The target was a pyridoxamine 5'-phosphate oxidase-related FMN-binding protein from Thermomonospora.

Target sequence: MPSSLTVPDRFPAAADAPRRRIQRLRSAESLRLAGTSPLGRLVFNLYGVPTIRPVNHIVEGEDIIFRTHGDSAVVEALGTGEMLVAYEVDHFDLDARLGWSVVINGTARRVLDVREAARYLALTDPWLDNGRDKNYVIRIRPKLVFGFQVVPDEE

Starting minibinder: NEIEDVIEIFAEEALEQLDELGPDNFEVFREAMRTAIRRIARAFGIELDDGFDFDDFDFDRFRDQ

Folding the sequences together gives this model.
């Protein structure tokens, strides 16, 4: 009773379920990935309390740019100056259980220069410039960029 | 176990950055890390057990050279 009984012993322990590893990302790749996923979570202090708000952003150069309403919690916390913030953006493929996450620490401020603000408004909504030039444009200048990626343990 | 690997990497990063962040910005960074960890756990279908509390995480033990 030879042949068919020998095959199961050759199966590599299929306990080799796809292995994954975590890889640190360089700052430039972290920012590039952050630009591919438009929803992030802004963390800032509002009256001494860490507060989280979702925002839609773009990455422009090395900066994170988003728009918000003038009565938002972000604008209330920011006032007329700069504030220290954190920003989290990620993307995970739930089926593959692979993905990446980026946490940025930096300073947020309102873009007050008219030409600069107009440029960002065009970049964030190039098809719908329909009188929303009153929107508040916020720029985060990263100081620290931390990113990681979950990848297949190749080979 | 992947969530433990993620937490360890976050802790290492926090140690590397602690002197640069300062006390006020560290609290904001901690909350961002907590958010990221929870999102990763949810994405991987991992329930964070009752003993896990990132707010109680002792970052100081990673400063010991």
């Amino acid at each position: 009773m030879p042949s068919s009984l020998t095959v199961p012993d050759r199966f590599p322990a299929a306990a080799d379920a796809p292995r994954r590893r975590i890889q640190r990302l360089r700052s430039a790749e972290s920012l590039r990935l952050a630009g591919t996923s438009p929803l992030g979570r802004l963390v800032f202090n509002l009256y001494g309390v860490p507060t989280i708000r979702p925002v839609n952003h773009i990455v422009e150069g090395e900066d994170i740019i988003f728009r918000t309403h003038g009565d938002s919690a972000v604008v209330e916390a920011l006032g007329t100056g700069e504030m220290l913030v954190a920003y989290e953006v990620d993307h995970f493929d739930l089926d593959a259980r692979l993905g990446w996450s980026v946490v940025i620490n930096g300073t947020a401020r309102r873009v007050l220069d008219v030409r600069e603000a107009a440029r960002y408004l065009a970049l964030t909504d190039p098809w719908l410039d329909n009188g929303r030039d009153k929107n508040y444009v916020i720029r985060i200048r990263p100081k620290l960029v931390f990113g990681f990626q979950v990848v297949p343990d190749e080979e | 176990n992947e969530i433990e690997d993620v937490i360890e990497i976050f802790a290492e990063e926090a140690l590397e950055q602690l002197d640069e962040l300062g006390p006020d910005n560290f609290e904001v960074f901690r909350e961002a890390m907590r958010t990221a960890i929870r999102r990763i756990a949810r994405a991987f279908g991992i329930e964070l057990d009752d003993g896990f509390d990132f707010d109680d995480f002792d970052f100081d033990r990673f400063r010991d050279q």

Every structure and binding change here was computed by a model, not measured.

## Mutant 1

The binder swaps were Val6Ser, Leu48Ile and Asp58Thr. Val6, in the first helix, had packed against target Ile22 and Phe148, while the other two sat in loops without lasting contacts. The model expected binding to fall, so the starting design remained the current lead. Ser6 reached only target Ile22, and the pose shifted. A small polar residue probably covered this greasy patch poorly.

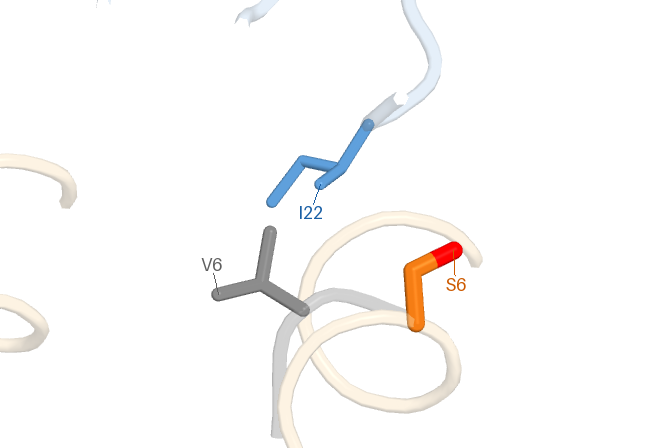
Val6Ser beside target Ile22, with the old binder laid onto the new pose, the old side chain gray, the new one orange and target residues blue. Each close-up shows one of several predicted models, with close polar atoms joined by dashes; some don't hold up in repeat predictions, and the text doesn't count them.

## Mutant 2

Next came Phe10Val, Asp24Gln and Ala32Gly. Phe10 had rested on target Val103, Phe146 and Phe148. In the second helix, Asp24 had grazed target Asn45, and Ala32 target Val43, Ala86, Glu88 and Val103. Per the model, binding dropped sharply, with no reliable pose. Losing an aromatic ring while loosening a helix with glycine may have been too much.

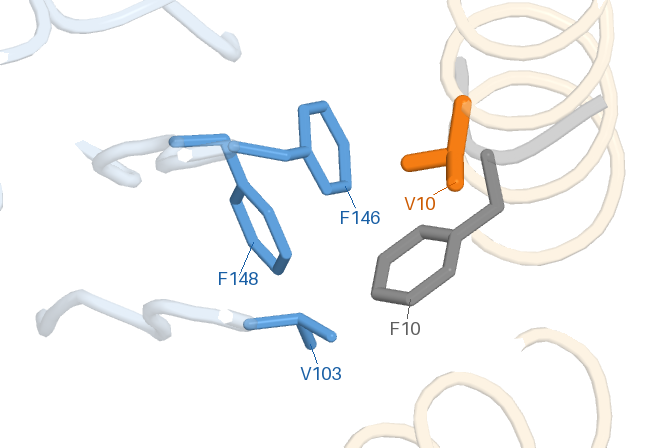
Phe10Val laid onto the earlier pose, with target Val103, Phe146 and Phe148.

## Mutant 3

This one combined Gln17Tyr, Ala36Pro and Phe44Trp. Gln17 had touched target Leu144, Ala36 target Glu88, and the binder's Phe44 target Phe92, Arg97 and Val150. Carrying these, the binder was predicted to attach far less firmly and could not be placed confidently. Proline, which interrupts a helix's backbone hydrogen bonds, was the likeliest culprit.

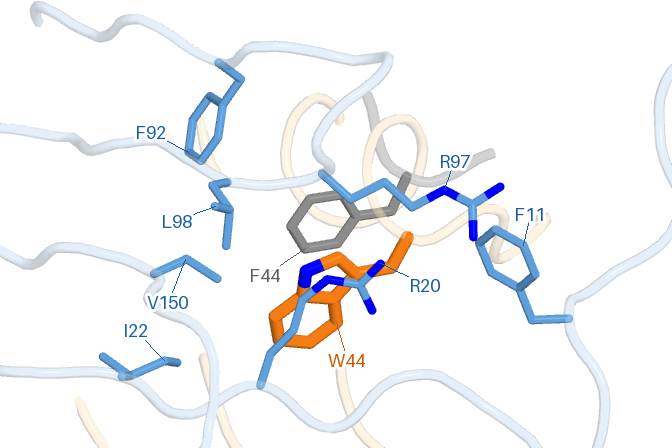
Phe44Trp among target Phe92, Arg97, Leu98 and Val150.

## Mutant 4

The swaps were Glu13Ile and Phe44Tyr. Glu13 had formed a salt bridge with target Arg24 and touched target Phe146, and binder Phe44 had lain against target Phe92, Arg97 and Val150. What the pair did, basically, was reduce predicted binding. Ile13 kept both neighbors without the charge pairing. Tyr44 hydrogen-bonded to the target's Arg97 backbone but left its Phe92, and the pose moved. Satisfying the new hydroxyl may have cost good ring packing.

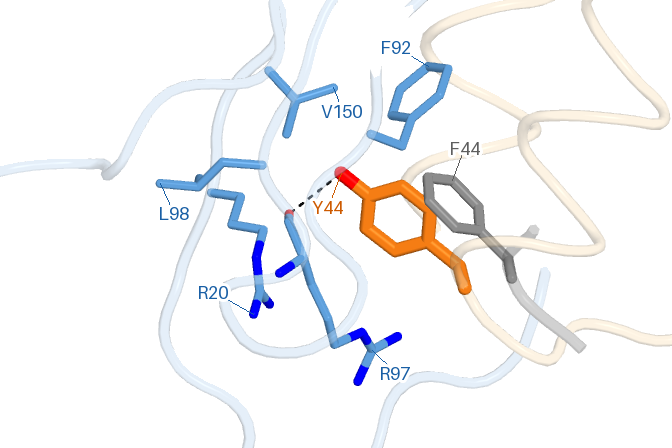
Phe44Tyr with target Phe92, Arg97 and Val150.

## Mutant 5

Here it was Glu12Ala, Phe29Tyr and Ala43Pro. Glu12 had brushed target Arg24, Phe29 had covered target Val103 and Asn105, and Ala43 had met target Phe92. In the prediction, this set badly underperformed the current lead and gave no trustworthy pose. Again, proline may have distorted the second helix.

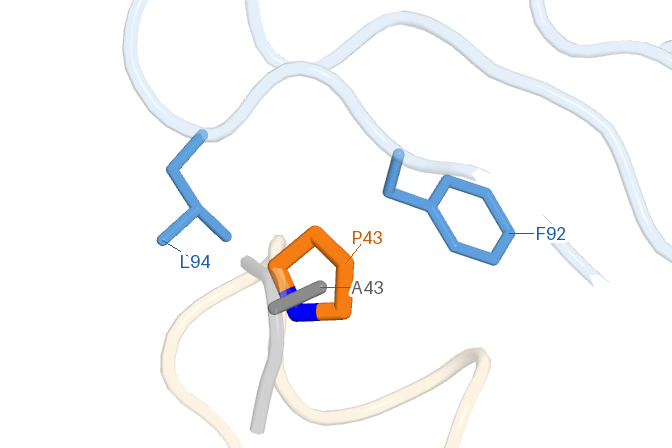
Ala43Pro laid onto the earlier pose, near target Phe92 and Leu94.

## Mutant 6

Asp24Glu, Phe29Asn and Ile40Met all fell in the second helix. Asp24 had skimmed target Asn45, Phe29 had leaned on target Val103 and Asn105, and Ile40 on target Phe92 and Phe148. With these, the modelled binder held the target more firmly and became the current lead.

Asn29 hydrogen-bonded to target Asn105, Met40 kept both aromatic partners, and Glu24 still made only glancing contact. Binder Phe44 also picked up target Leu98. An amide plausibly suited the target's asparagine better than a ring did, and flexible methionine may have fitted the aromatics better, but neither was tested alone.

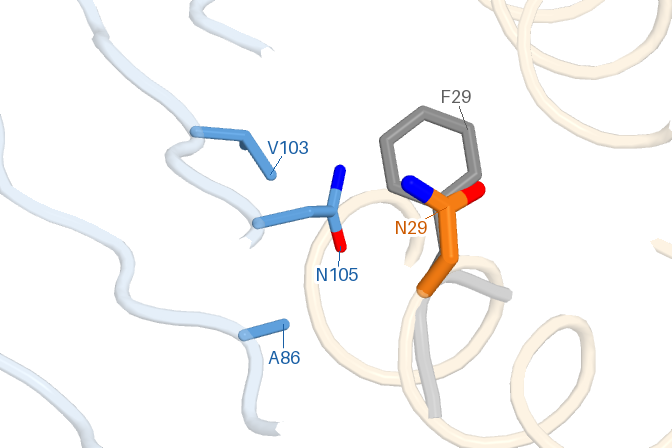
Phe29Asn with target Ala86, Val103 and Asn105.

## Mutant 7

The swaps were Val6Tyr, Gln17Asn and Thr35Phe. Val6 had contacted target Ile22 and Phe148, Gln17 target Leu144, and Thr35 target Arg41. The model expected weaker binding. Asn17 kept its partner and Phe35 added target Ile52 and Glu88, but Tyr6 and Met40 both lost target Phe148. The new rings may have been too bulky for the helices to sit closely.

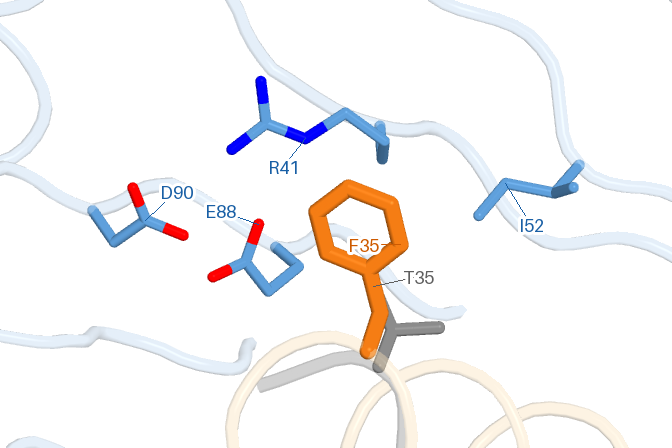
Thr35Phe with target Arg41, Ile52, Glu88 and Asp90.

## Mutant 8

Ala43Lys and Phe44Asn changed the end of the second helix. Ala43 had touched target Phe92 and Leu94. Binder Phe44 had packed among target Phe92, Arg97, Leu98 and Val150, its backbone hydrogen-bonding to that arginine. Per the model, binding fell steeply and no dependable pose emerged. Two polar side chains probably could not replace the packing on this largely hydrophobic patch.

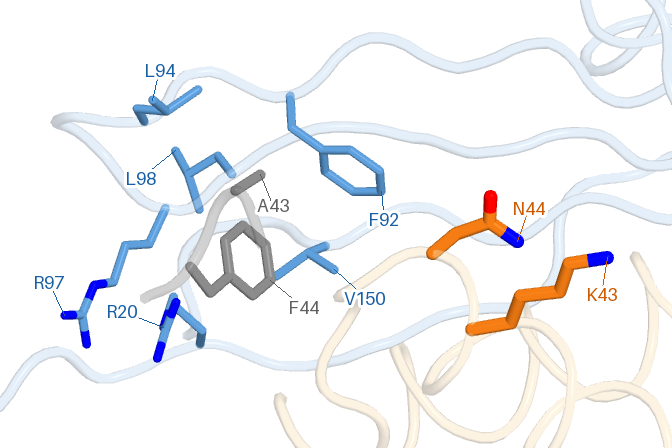
Phe44Asn and Ala43Lys laid onto the earlier pose, with target Phe92, Leu94, Arg97, Leu98 and Val150.

## Mutant 9

This mutant had Glu2Trp, Glu13Gln and Arg39Trp. All three old residues had made salt bridges: Glu2 with target Arg20, Glu13 with target Arg24, and Arg39 with target Glu88 and Asp90, despite the target's positive Arg41 nearby. Carrying these, the binder was predicted to attach much more loosely, without a settled pose. Removing several charge pairs while adding two big rings was the likely trouble.

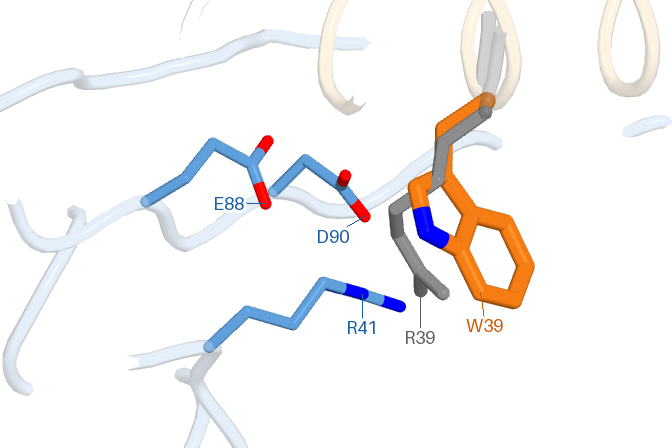
Arg39Trp with target Arg41, Glu88 and Asp90.

## Mutant 10

Next were Leu21Met, Glu31Tyr and Arg39Val. Leu21 had sat on target Asn105 and Leu144, Glu31 on target Val43 and Ile52, and Arg39 had paired with target Glu88 and Asp90. Basically, the swaps slashed predicted binding and left the pose uncertain. Valine could offer those acids no countercharge, though the other swaps may have contributed.

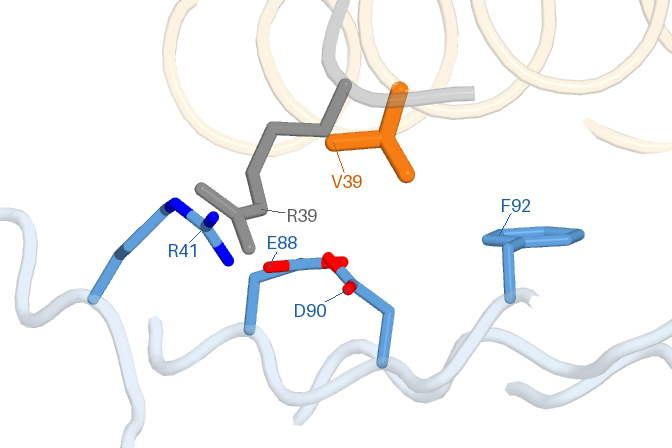
Arg39Val with target Arg41, Glu88, Asp90 and Phe92.

## Mutant 11

The swaps were Ile3Leu, Asn25Gln and Val28Leu. Ile3 had no regular partner, Asn25 had touched target Leu84, and Val28 target Val43, Phe44, Val85 and Ala86. This set outperformed the current lead in the prediction and replaced it.

Gln25 hydrogen-bonded to the target's Asn105 and Val85 backbone. Leu28 traded target Ala86 for Leu84, while Leu3 stayed off the interface. Binder Glu24 now hydrogen-bonded to target Asn45 as well. One extra carbon each at 25 and 28 probably let this end of the helix reach the target's strands better.

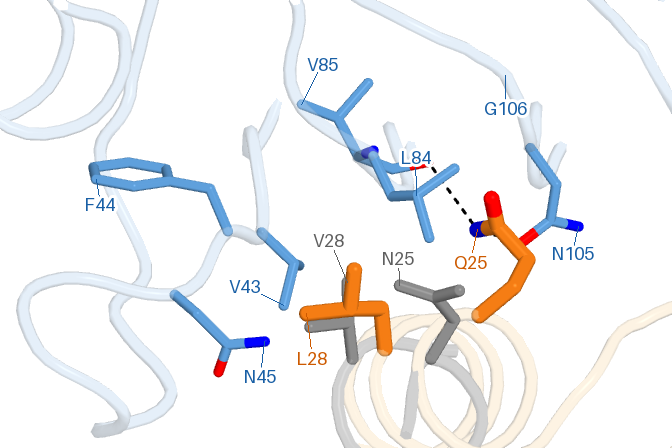
Val28Leu and Asn25Gln with target Val43, Phe44, Leu84, Val85 and Asn105.

## Mutant 12

Glu2Asp and Glu13Gly changed two acids. Glu2 had engaged target Arg20 and Ile22, and Glu13 target Arg24 and Phe146. With these, the modelled binder held the target about as firmly, and the current lead stayed. Asp2 kept the salt bridge to target Arg20. Gly13 had little contact left, but binder Ile9 gained target Gln23, Arg24 and Phe148. That packing may have compensated, and the salt bridge at 13 looked dispensable here.

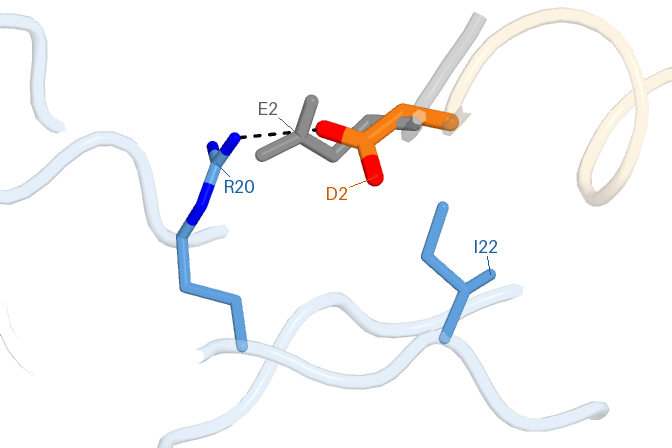
Glu2Asp with target Arg20 and Ile22.

## Mutant 13

This one paired Ala36Arg with Arg39Gln. Ala36 had nestled against target Glu88, and Arg39 had formed a salt bridge with target Asp90. The model expected binding to fall a long way. Arg36 reached target Val103 and Phe148 and hydrogen-bonded to target Ser101, while Gln39 merely touched target Asp90. The pose shifted, costing contacts at binder positions 10, 13 and 29. The long arginine may have levered the helices out of place despite its own new contacts.

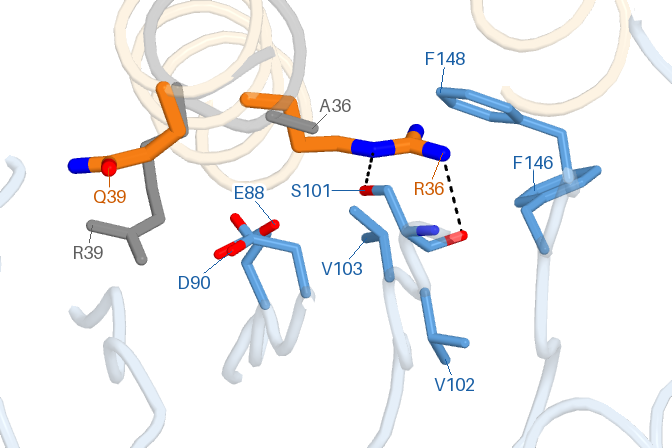
Ala36Arg and Arg39Gln with target Glu88, Asp90, Ser101, Val103 and Phe148.

## Mutant 14

The swaps were Phe10Gln, Phe44Glu and Arg61Asp. Phe10 had packed on target Phe146 and Phe148, and binder Phe44 on target Phe92, Arg97, Leu98 and Val150. Arg61 had no stable contact. Per the model, binding plunged, with no credible pose. Turning two aromatic anchors polar probably removed too much hydrophobic packing.

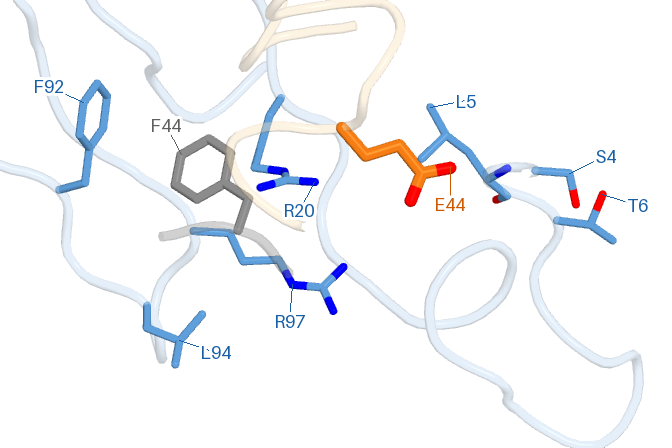
Phe44Glu laid onto the earlier pose, near target Arg20, Phe92, Leu94 and Arg97.

## Mutant 15

Here it was Ala14Ser and Thr35Ile. Ala14 had lacked a consistent partner, and Thr35 had touched target Arg41. Carrying these, the binder was predicted to attach more firmly, and it became the current lead.

Ile35 extended to target Ile52 and Glu88. Ser14 grazed target Phe146, which binder Phe10 let go. Isoleucine kept threonine's branched shape while adding nonpolar surface, a plausible source of the gain. Phe35 had reached the same residues in mutant 7, so either size or the accompanying swaps may have made the difference.

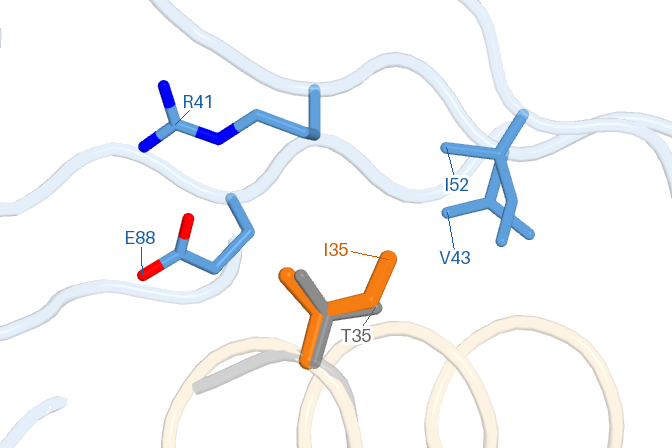
Thr35Ile with target Arg41, Val43, Ile52 and Glu88.

## Mutant 16

Phe10Val returned, with Leu18Ser. Phe10 had rested on target Phe148, and Leu18 had no persistent target contact. What they did, basically, was lower predicted binding. Val10 touched target Phe146 instead, Ser18 found no partner, and binder residues 13, 17 and 21 each lost a contact. Valine was probably too short to stand in for the ring.

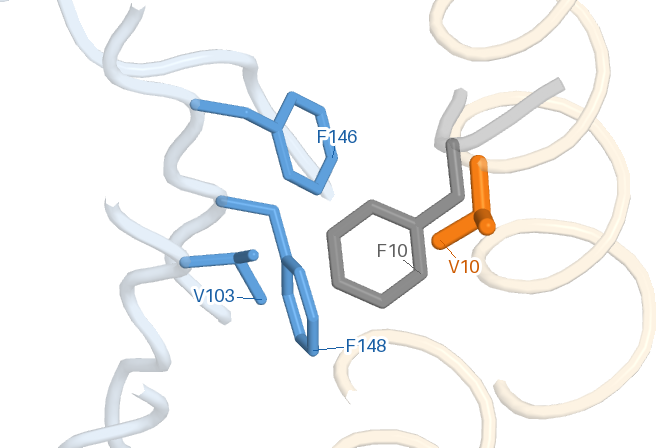
Phe10Val with target Val103, Phe146 and Phe148.

## Mutant 17

Phe10Val now came with Asp56Leu and Asp60Glu. Phe10 had been on target Phe148, while neither aspartate regularly met the target. This set underperformed the current lead in the prediction. None of the new residues held a contact, and binder Glu16 lost its salt bridge to target Arg24. As the only interface swap, and one shared with mutant 16, Phe10Val was the likely cause.

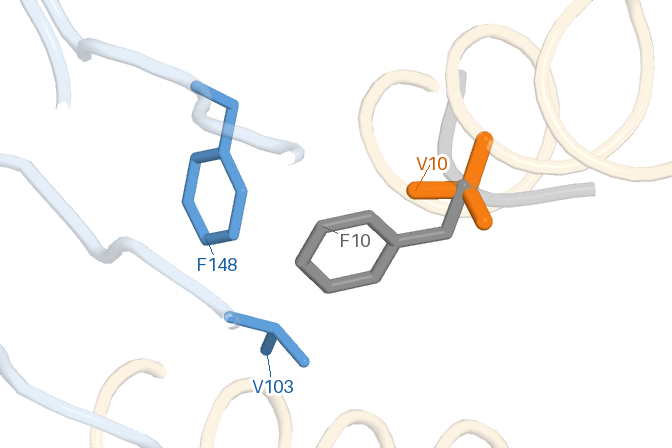
Phe10Val with target Val103 and Phe148.

## Mutant 18

The swaps were Glu2Asp, Arg39Glu and Phe44His. Glu2 had paired with target Arg20, Arg39 with target Asp90, and binder Phe44 had packed among target Phe92, Arg97, Leu98 and Val150. With these, the modelled binder held the target far less firmly and had no convincing pose. Asp2 had been tolerated before, so suspicion fell on the acid facing target Asp90 and the more polar ring at 44.

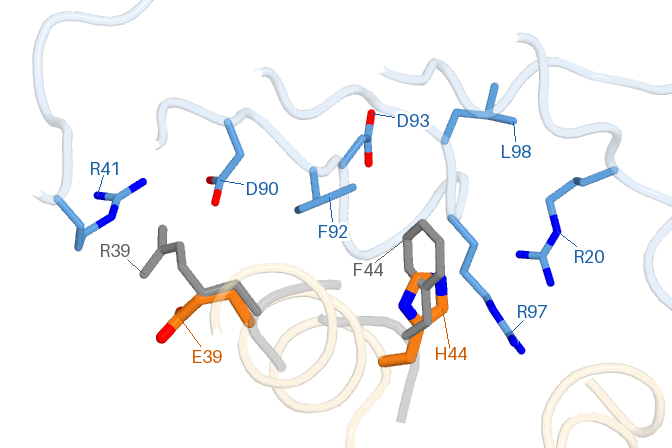
Arg39Glu and Phe44His laid onto the earlier pose, with target Arg41, Asp90, Phe92, Arg97 and Leu98.

## What the predictions favored

The best design was mutant 15, which carried its own swaps plus those of mutants 6 and 11. It had a confidently modelled interface and was predicted to bind far better than the start.

Final sequence: NELEDVIEIFAEESLEQLDELGPEQFELNREAMRIAIRRMARAFGIELDDGFDFDDFDFDRFRDQ

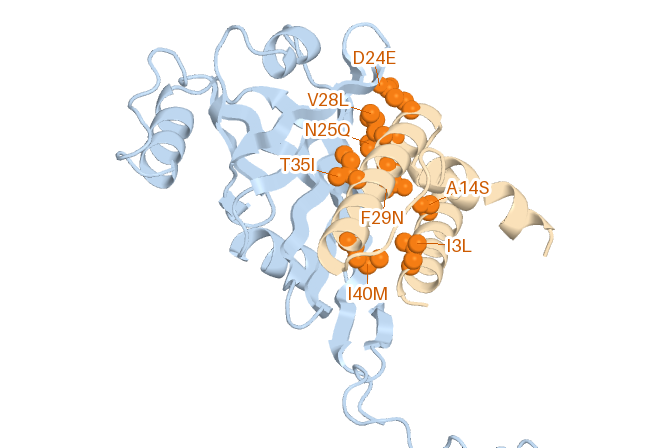
The final complex, with the target pale blue, the binder pale orange and side chains that differ from the start as orange spheres.

The predictions favored two helices laying nonpolar side chains across the target's strands. Binder Val6, Phe10 and Met40 shared target Phe148, while Met40, Ala43 and Phe44 shared target Phe92. Medium-sized aliphatic residues suited binder positions 28 and 35, facing target Val43 and Leu84 in the first case and target Ile52 in the second.

Polar groups did well where they had a matching partner: amides at binder 25 and 29 for target Asn105, glutamate at 24 for target Asn45, an acid at 2 for target Arg20, and arginine at 39 for target Asp90. The acid at 13 seemed more negotiable.

Every mutant that replaced binder Val6, Phe10, Ala36, Arg39, Ala43 or Phe44 was predicted to bind worse. Since swaps always came in groups, single-position lessons remained inferences. Still, the predictions argued against proline in the second helix, bulk at 36, removing the positive charge at 39, and shrinking either phenylalanine anchor or making it polar.